# A nanobody against RuvC, swap by swap

Let's begin with a tryptophan. It is the only one in our target, the crossover junction endodeoxyribonuclease RuvC from Methanomicrobiales, and it sits in a helix near the end of the chain, beside a stretch of acidic loop and strand. Our binder is a nanobody. Every structure and change in binding here is a computer model's prediction, not an observation.

The target: MIVIGIDPGIARVGYGVIEKQERQIRPLCYGCIETSARDRTTSHRLHEIYTRIQALIAEHSPDEIAVEELFFTKNVTSAIRVAEVRGVILLAADRIWSAAF

The starting nanobody: EVQLVESGGGLVQPGGSLRLSCAASGFTSSIRPYAWFRQAPGKEREGVSGISVILGSTYYADSVKGRFTISSDNAKNTVYLQMNSLRPEDTAVYYCARPKASARNVLDPSGMLYWGKGTLVTVSS

Predicted starting complex, target first:
């Protein structure tokens, strides 16, 4: 079973990819997606996050995706930004299509 | 423990209607699509319909378009399949399923991670 864990932070989206088999967990990779670029619009940033998550899904063919719940309480502006990122990640995880054949 | 429980199957005459339900439980931290599959005696399991939970996008096999309607009640973690104008060839065990996170085709049984036990639909005079 391949699982991708995603942590939507303030400045960046953290992720880790693991393989689970019975009693063993093997880390495959980890990294982050930067979200704090000041010269980028919100829509460009969110689109990049969506695209990078889709690419991550395509690369690892996960069985499960786990997205961390929002626990950030420092201030309202930061919490709103993290919630926007989390929403985009959840949308990427819900995406389906039927191949029209 | 994750669980999918189908209900609403039964015996119905050709041209009749049935409504299937699938109750989902034990799914935490993620929202993923639902799918309906069916398996007739002596045949392979085939895709019937699917629904994206967030977008509400729906998908149908050509053989059921215009007759079947998929819907969801996200507050109840339940998905429905309304089957109208039923034909004898719709006779099958109907399964609720949820895909792998990597699955792209909701009508492809190889992309499903979780399956219900099924509910029998018989369309006969």
């Amino acid at each position: 079973m391949i699982v991708i864990g995603i942590d939507p932070g303030i400045a960046r989206v953290g992720y880790g990819v693991i393989e689970k088999q019975e009693r063993q967990i093997r880390p495959l990779c980890y990294g982050c997606i930067e979200t704090s670029a000041r010269d980028r619009t919100t829509s460009h940033r969110l689109h990049e996050i969506y695209t990078r998550i889709q690419a991550l899904i395509a690369e690892h063919s996960p069985d499960e995706i786990a997205v961390e719940e929002l626990f950030f309480t420092k201030n309202v502006t930061s919490a709103i930004r993290v919630a926007e990122v989390r929403g985009v990640i959840l949308l990427a995880a819900d995406r389906i299509w039927s191949a029209a054949f | 423990e994750v669980q999918l429980v189908e209900s609403g199957g039964g015996l119905v005459q050709p041209g009749g209607s049935l409504r299937l339900s699938c109750a989902a439980s034990g799914f935490t931290s993620s929202i993923r699509p639902y799918a309906w599959f069916r398996q007739a005696p002596g045949k392979e399991r085939e895709g019937v319909s699917g629904i994206s939970v967030i977008l509400g996008s729906t998908y149908y096999a050509d053989s059921v378009k215009g007759r079947f309607t998929i819907s969801s009640d996200n507050a109840k973690n339940t998905v429905y399949l309304q089957m109208n104008s039923l034909r004898p060839e719709d006779t099958a065990v109907y399964y609720c399923a949820r895909p792998k996170a990597s699955a792209r085709n909701v009508l492809d049984p190889s992309g499903m991670l979780y399956w219900g036990k099924g509910t029998l639909v018989t369309v006969s005079s």

Numbering is sequential along each chain, with no antibody scheme. That tryptophan is the target's W97. At the start, the nanobody's CDR2 loop rests on target L90, L91, D94 and I96, while CDR3 follows S61 through I65 and also reaches W97. CDR1 adds a salt bridge from R32 to target E64. Every swap is in the nanobody, and each mutant is built from, and compared with, the best design so far.

## V53I + L55I + N105A

Our first mutant, V53I + L55I + N105A, is predicted to roughly preserve affinity. In CDR2, I55 covers target L91 as leucine did. Backbone hydrogen bonds from position 53 to target D94 and from 105 to target W97 disappear, apparently at little net cost. We keep the starting design.

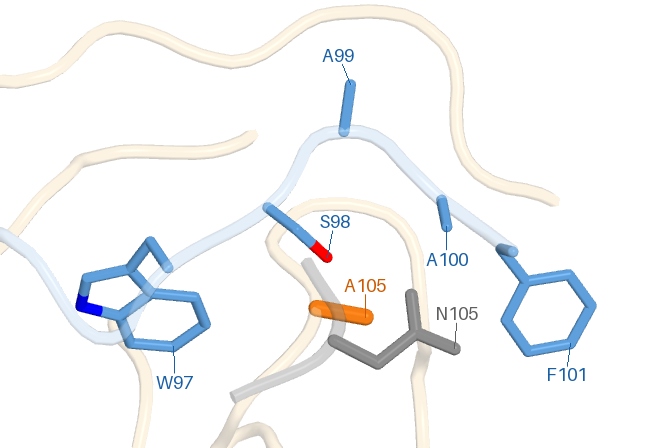
N105A beside target W97 through F101, with the old side chain gray, the new one orange and target residues blue. These views use one predicted model apiece and draw its polar contacts as dashes; some don't hold up in repeat predictions, and the text doesn't count them.

## I54W + L55F + K100Y

I54W + L55F + K100Y makes predicted binding weaker. Positions 54 and 55 had covered target L90 and L91, while K100 in CDR3 only grazed P62 and D63. Three new rings may be too bulky, but the model cannot place this mutant reliably.

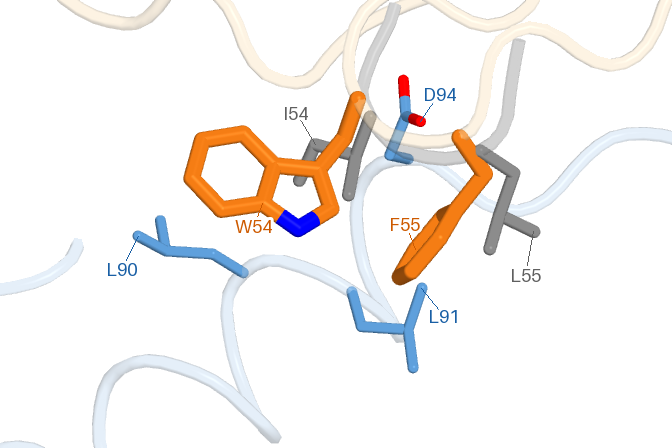
I54W and L55F, laid onto the earlier pose, with target L90, L91 and D94.

## I31M + S102V + N105E

Grafting I31M + S102V + N105E onto the best design so far greatly loosens its modelled grip. No dependable pose emerges. I31 in CDR1 hardly touched the target, but S102 in CDR3 nestled against target S61 and P62. Valine there lacks a hydroxyl for hydrogen bonding, though either companion swap could also matter.

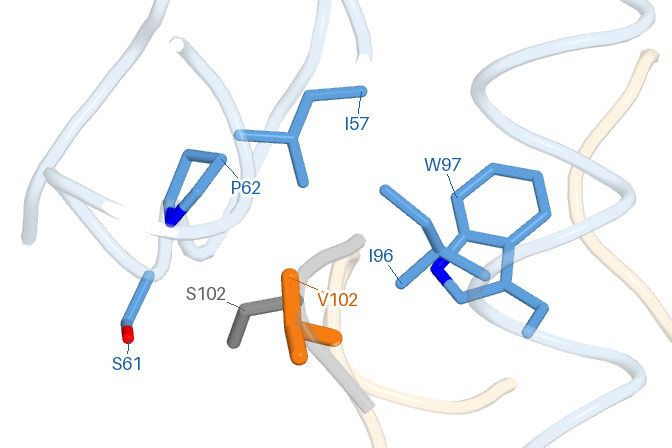
S102V with target I57, S61, P62, I96 and W97.

## P33S

P33S is predicted to favor complex formation. The proline lay against target D94 and I96; serine only brushes D94. But look along CDR1: S29 now meets target E64, and S30 hydrogen-bonds to the backbone of target I65 and V67. Removing the rigid proline probably lets the loop settle along that strand, outweighing the loss of R32's salt bridge and two CDR3 backbone bonds. We carry P33S forward.

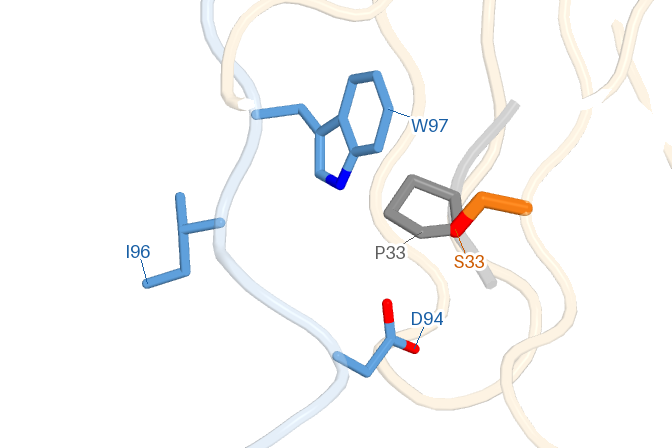
P33S with target D94, I96 and W97.

## T28W

The T28W mutant comes out with about the same predicted affinity. This CDR1 swap trades a hydrogen bond to target E64 for packing on V3 and A66, seemingly an even exchange. We keep threonine.

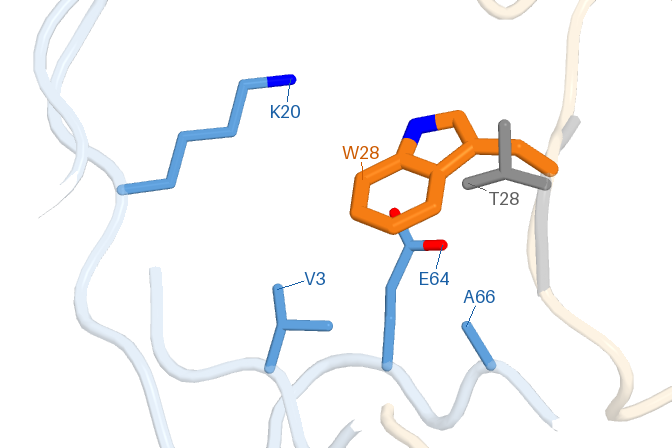
T28W with target V3, K20, E64 and A66.

## S29A + V53A + I54Y

S29A + V53A + I54Y makes modelled binding stronger. Where I54 reached only target L90, tyrosine spreads across L90, L91 and D94, and the backbones of 54 and 55 both bond to D94. The nanobody's R104 also regains its backbone bond to target W97. A29 gives up serine's contacts and A53 barely reaches the target. Better seating of CDR2 may explain the gain, and all three swaps go forward.

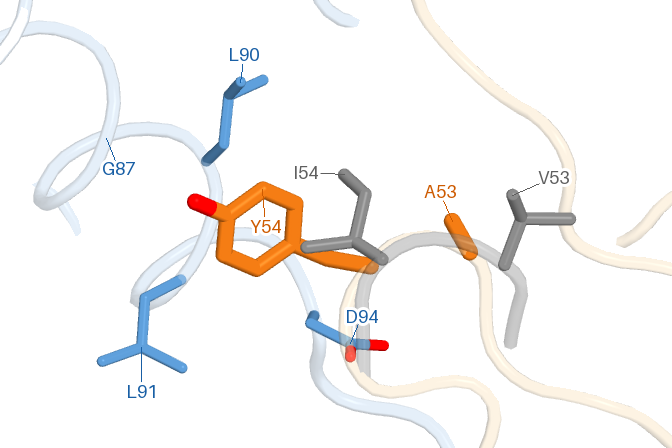
I54Y and V53A with target G87, L90, L91 and D94.

## L55P

Adding L55P loosens the predicted grip. Leucine covered target L91 and offered a backbone hydrogen bond to D94, and both are lost. Proline has no backbone NH to donate, which likely contributes.

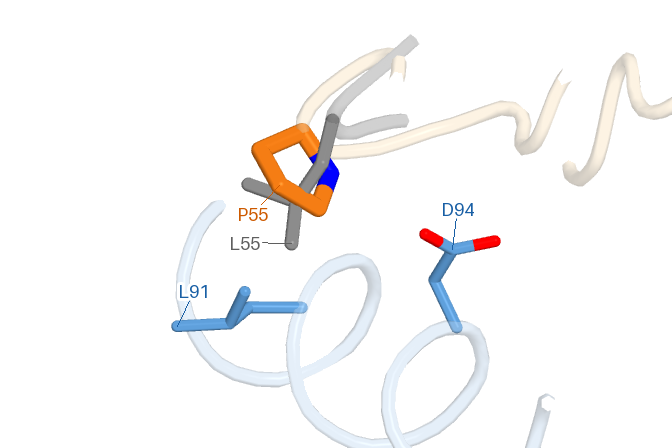
L55P with target L91 and D94.

## I31P + P99T + R104V

I31P + P99T + R104V is expected to strongly disfavor the complex. In CDR3, P99 had leaned on target I96, and R104 on R95 and W97. Valine lacks arginine's reach, and proline could constrain CDR1, but without a trustworthy pose these remain guesses.

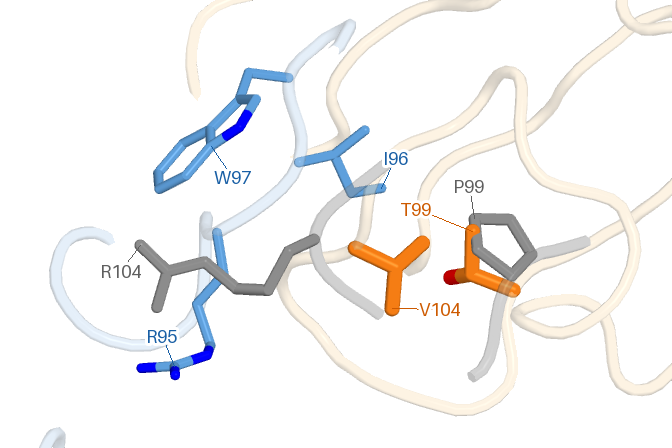
R104V and P99T, laid onto the earlier pose, with target R95, I96 and W97.

## A101Q + S102G + N105H

Mutant A101Q + S102G + N105H is predicted to lower affinity sharply. Q101 and H105 add hydrogen bonds to the backbone of target A93 and A100, respectively. But G102 loses serine's packing and one bond to target P62, and the nanobody's Y59 lets go of target I96. The new bonds seem not to repay a disturbed fit.

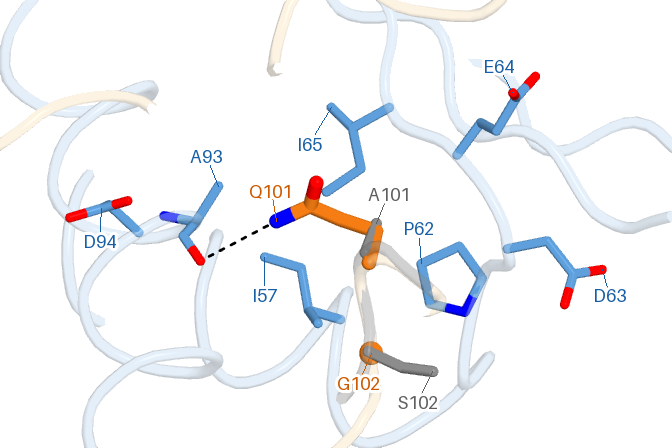
A101Q and S102G with target I57, P62 through I65, A93 and D94.

## L55N + A101D + R104I

L55N + A101D + R104I makes computed binding much weaker. No convincing pose remains, so we reason from the old one. Asparagine would put a polar group against target L91, aspartate a negative charge beside target D63 and E64, and isoleucine would shorten the reach toward W97. Any could contribute.

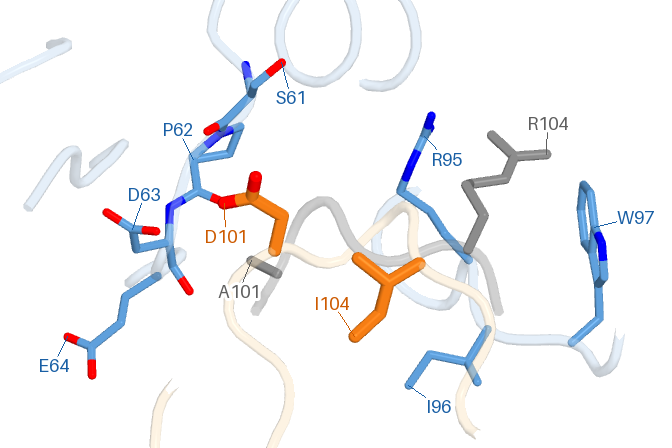
A101D and R104I, laid onto the earlier pose, with target S61 through E64 and R95 through W97.

## A53V + Y54I + R104K

With A53V + Y54I + R104K grafted on, the modelled grip loosens. Position 53 stays marginal, and I54 keeps target L90 and D94 but misses L91. Lysine retains arginine's charge yet loses its packing on target R95 and W97 and the backbone bond to W97, so charge alone seems insufficient at 104.

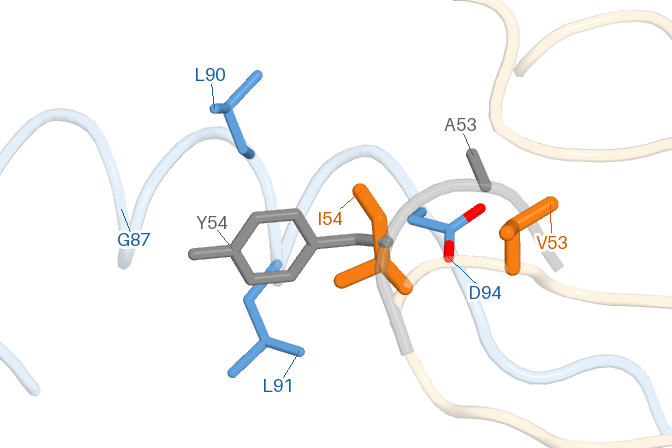
Y54I and A53V with target G87, L90, L91 and D94.

## S33D + S52N + L113H

S33D + S52N + L113H is predicted to disfavor the complex heavily. N52 keeps the hydrogen bond to target D94, and H113 in CDR3 adds one to E64. However, D33 brings a negative charge close to D94, and CDR2 loses contacts with L91 and D94. Repulsion is a plausible cause, though not isolated here.

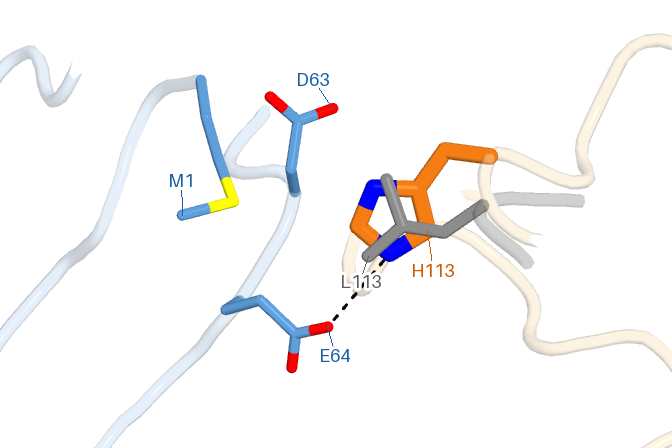
L113H with target M1, D63 and E64.

## Y54I + R104K + L113I

The Y54I + R104K + L113I mutant has lower predicted affinity. Again I54 misses target L91 and K104 only skims W97. I113 keeps target D63 but loses E64, and the nanobody's Y59 leaves target I96. These losses may add up.

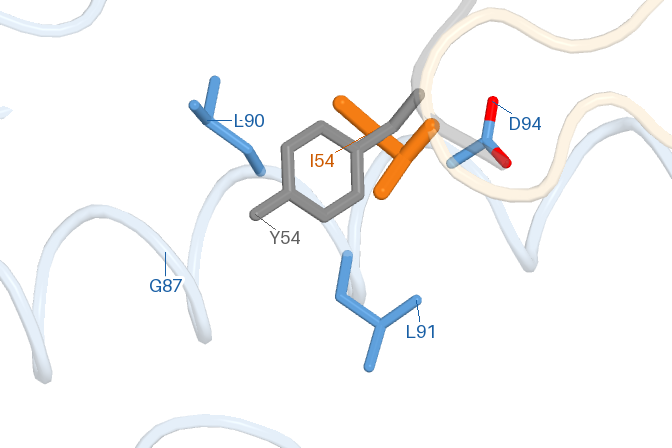
Y54I with target G87, L90, L91 and D94.

## A103G

A103G makes predicted binding weaker. Neither residue does much more than graze the target, so direct contacts don't explain it. Glycine may loosen CDR3: the nanobody's Y59 and P99 both lose target I96, while S33 and S52 pick up W97.

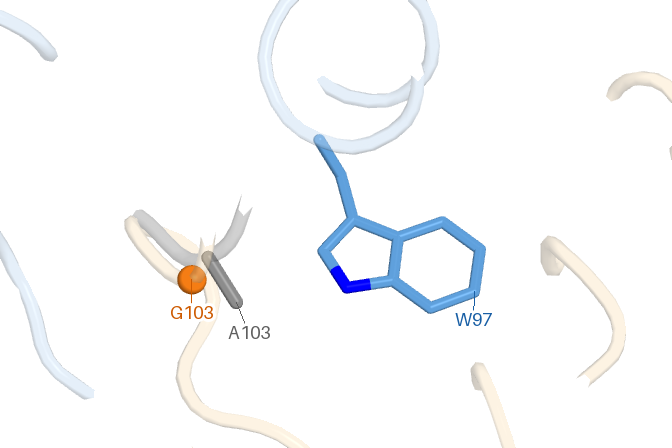
A103G with target W97.

## Y59T + A101Y + S102Y

Grafting on Y59T + A101Y + S102Y greatly weakens the modelled grip. The mutant's placement is uncertain. Threonine probably cannot match Y59's reach to the backbone of target I96, and two tyrosines may crowd the place where small residues hugged target P62.

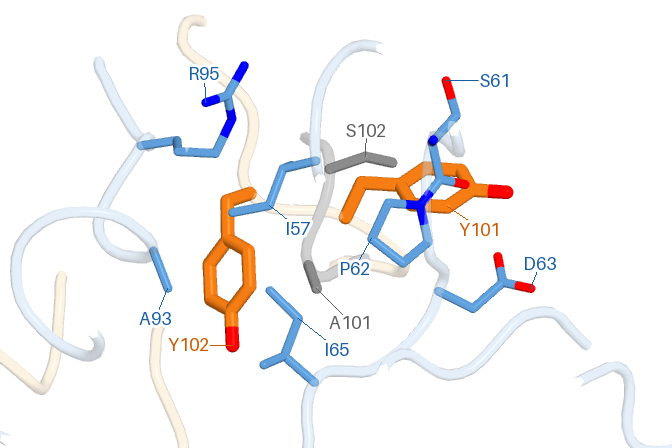
A101Y and S102Y, laid onto the earlier pose, with target I57, S61, P62, D63, I65, A93 and R95.

## A101W

A101W is expected to strongly disfavor complex formation. Here we see position 101 changed alone. Tryptophan reaches target I57 and A93 and keeps the backbone bond to D63, but abandons P62 and E64. S102 also loses its packing on target P62, and Y59's hydrogen bond moves from target I96 to W97. Bulk seems to displace the loop, consistent with all four larger residues tried here.

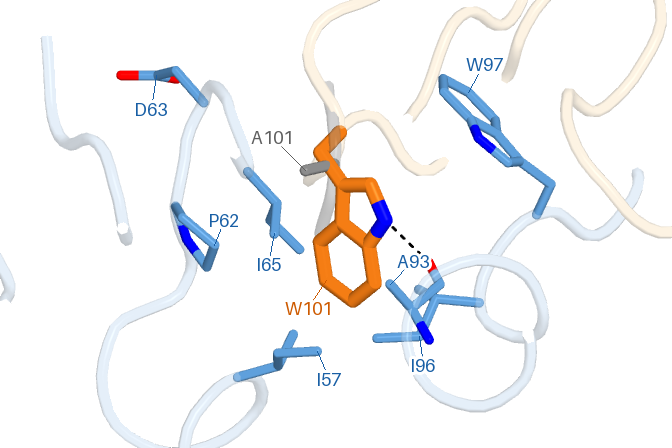
A101W with target I57, P62, D63, I65, A93, I96 and W97.

## Y54I + L55I + P99A

Mutant Y54I + L55I + P99A is predicted to enhance affinity. I54 holds target L90 and D94, while I55 spans L91 and W97, and S52 now packs on target I96 and W97. This may offset the contact with I96 that position 99 gives up and R104's lost backbone bond to W97. No swap earns the credit alone, but notice that Y54I previously came with R104K, so tyrosine need not have been what those mutants were missing. All three swaps go forward.

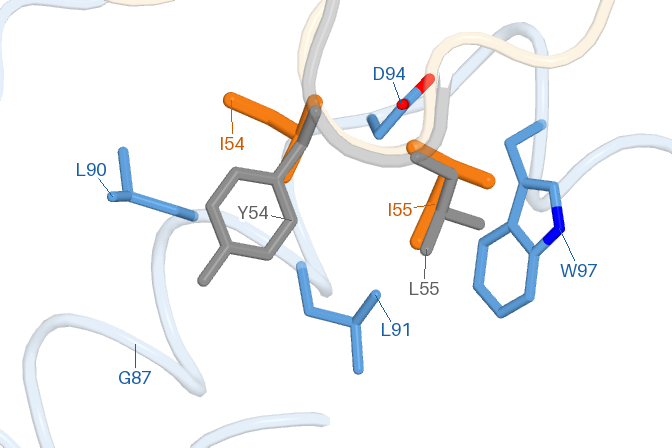
Y54I and L55I with target G87, L90, L91, D94 and W97.

## R98F + S102P + L113R

R98F + S102P + L113R makes predicted binding far weaker. The model finds no reliable arrangement. Phenylalanine cannot keep the salt bridge between the nanobody's R98 and target E64, and proline removes both the hydroxyl and backbone NH facing target P62. Even a positive charge at 113, formerly beside target D63 and E64, does not rescue the combination.

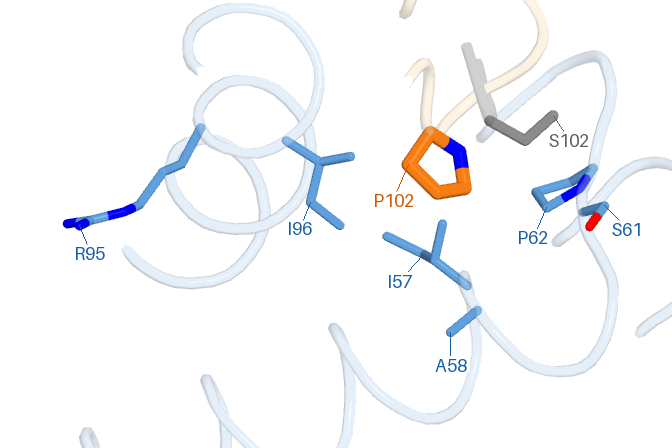
S102P with target I57, A58, S61, P62, R95 and I96.

## What this target wants

The best design overall carries S29A + P33S + V53A + L55I + P99A, with position 54 back at isoleucine. It has a confidently modelled interface and is predicted to bind far better than the start.

Its sequence: EVQLVESGGGLVQPGGSLRLSCAASGFTASIRSYAWFRQAPGKEREGVSGISAIIGSTYYADSVKGRFTISSDNAKNTVYLQMNSLRPEDTAVYYCARAKASARNVLDPSGMLYWGKGTLVTVSS

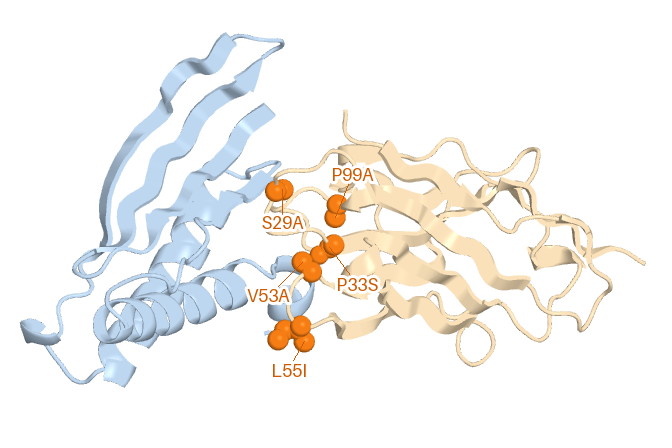
The final complex, with the target pale blue, the nanobody pale orange and side chains that differ from the start as orange spheres.

So what do the predictions favor? On the target's helix, they favor hydrophobic side chains at nanobody positions 54 and 55, covering L90 and L91 while their backbones bond to D94. Isoleucine or tyrosine serves at 54, and leucine or isoleucine at 55. S52 adds a hydrogen bond to D94, and Y59 one to the backbone of target I96.

Along the target's loop and strand, they favor small residues: A101 and S102 against P62, and serine at 33, which appears to let S30 bond to I65 and V67. The nanobody's R98 and Y114 answer target E64 with a salt bridge and a hydrogen bond.

The predictions argue against proline at 33 or 55, bulk at 101 and glycine at 103. Less firmly, since these swaps always had company, they argue against replacing S102 or R104 and against acids near target D63, E64 or D94. Throughout, a close backbone fit seems to matter more than extra side-chain reach.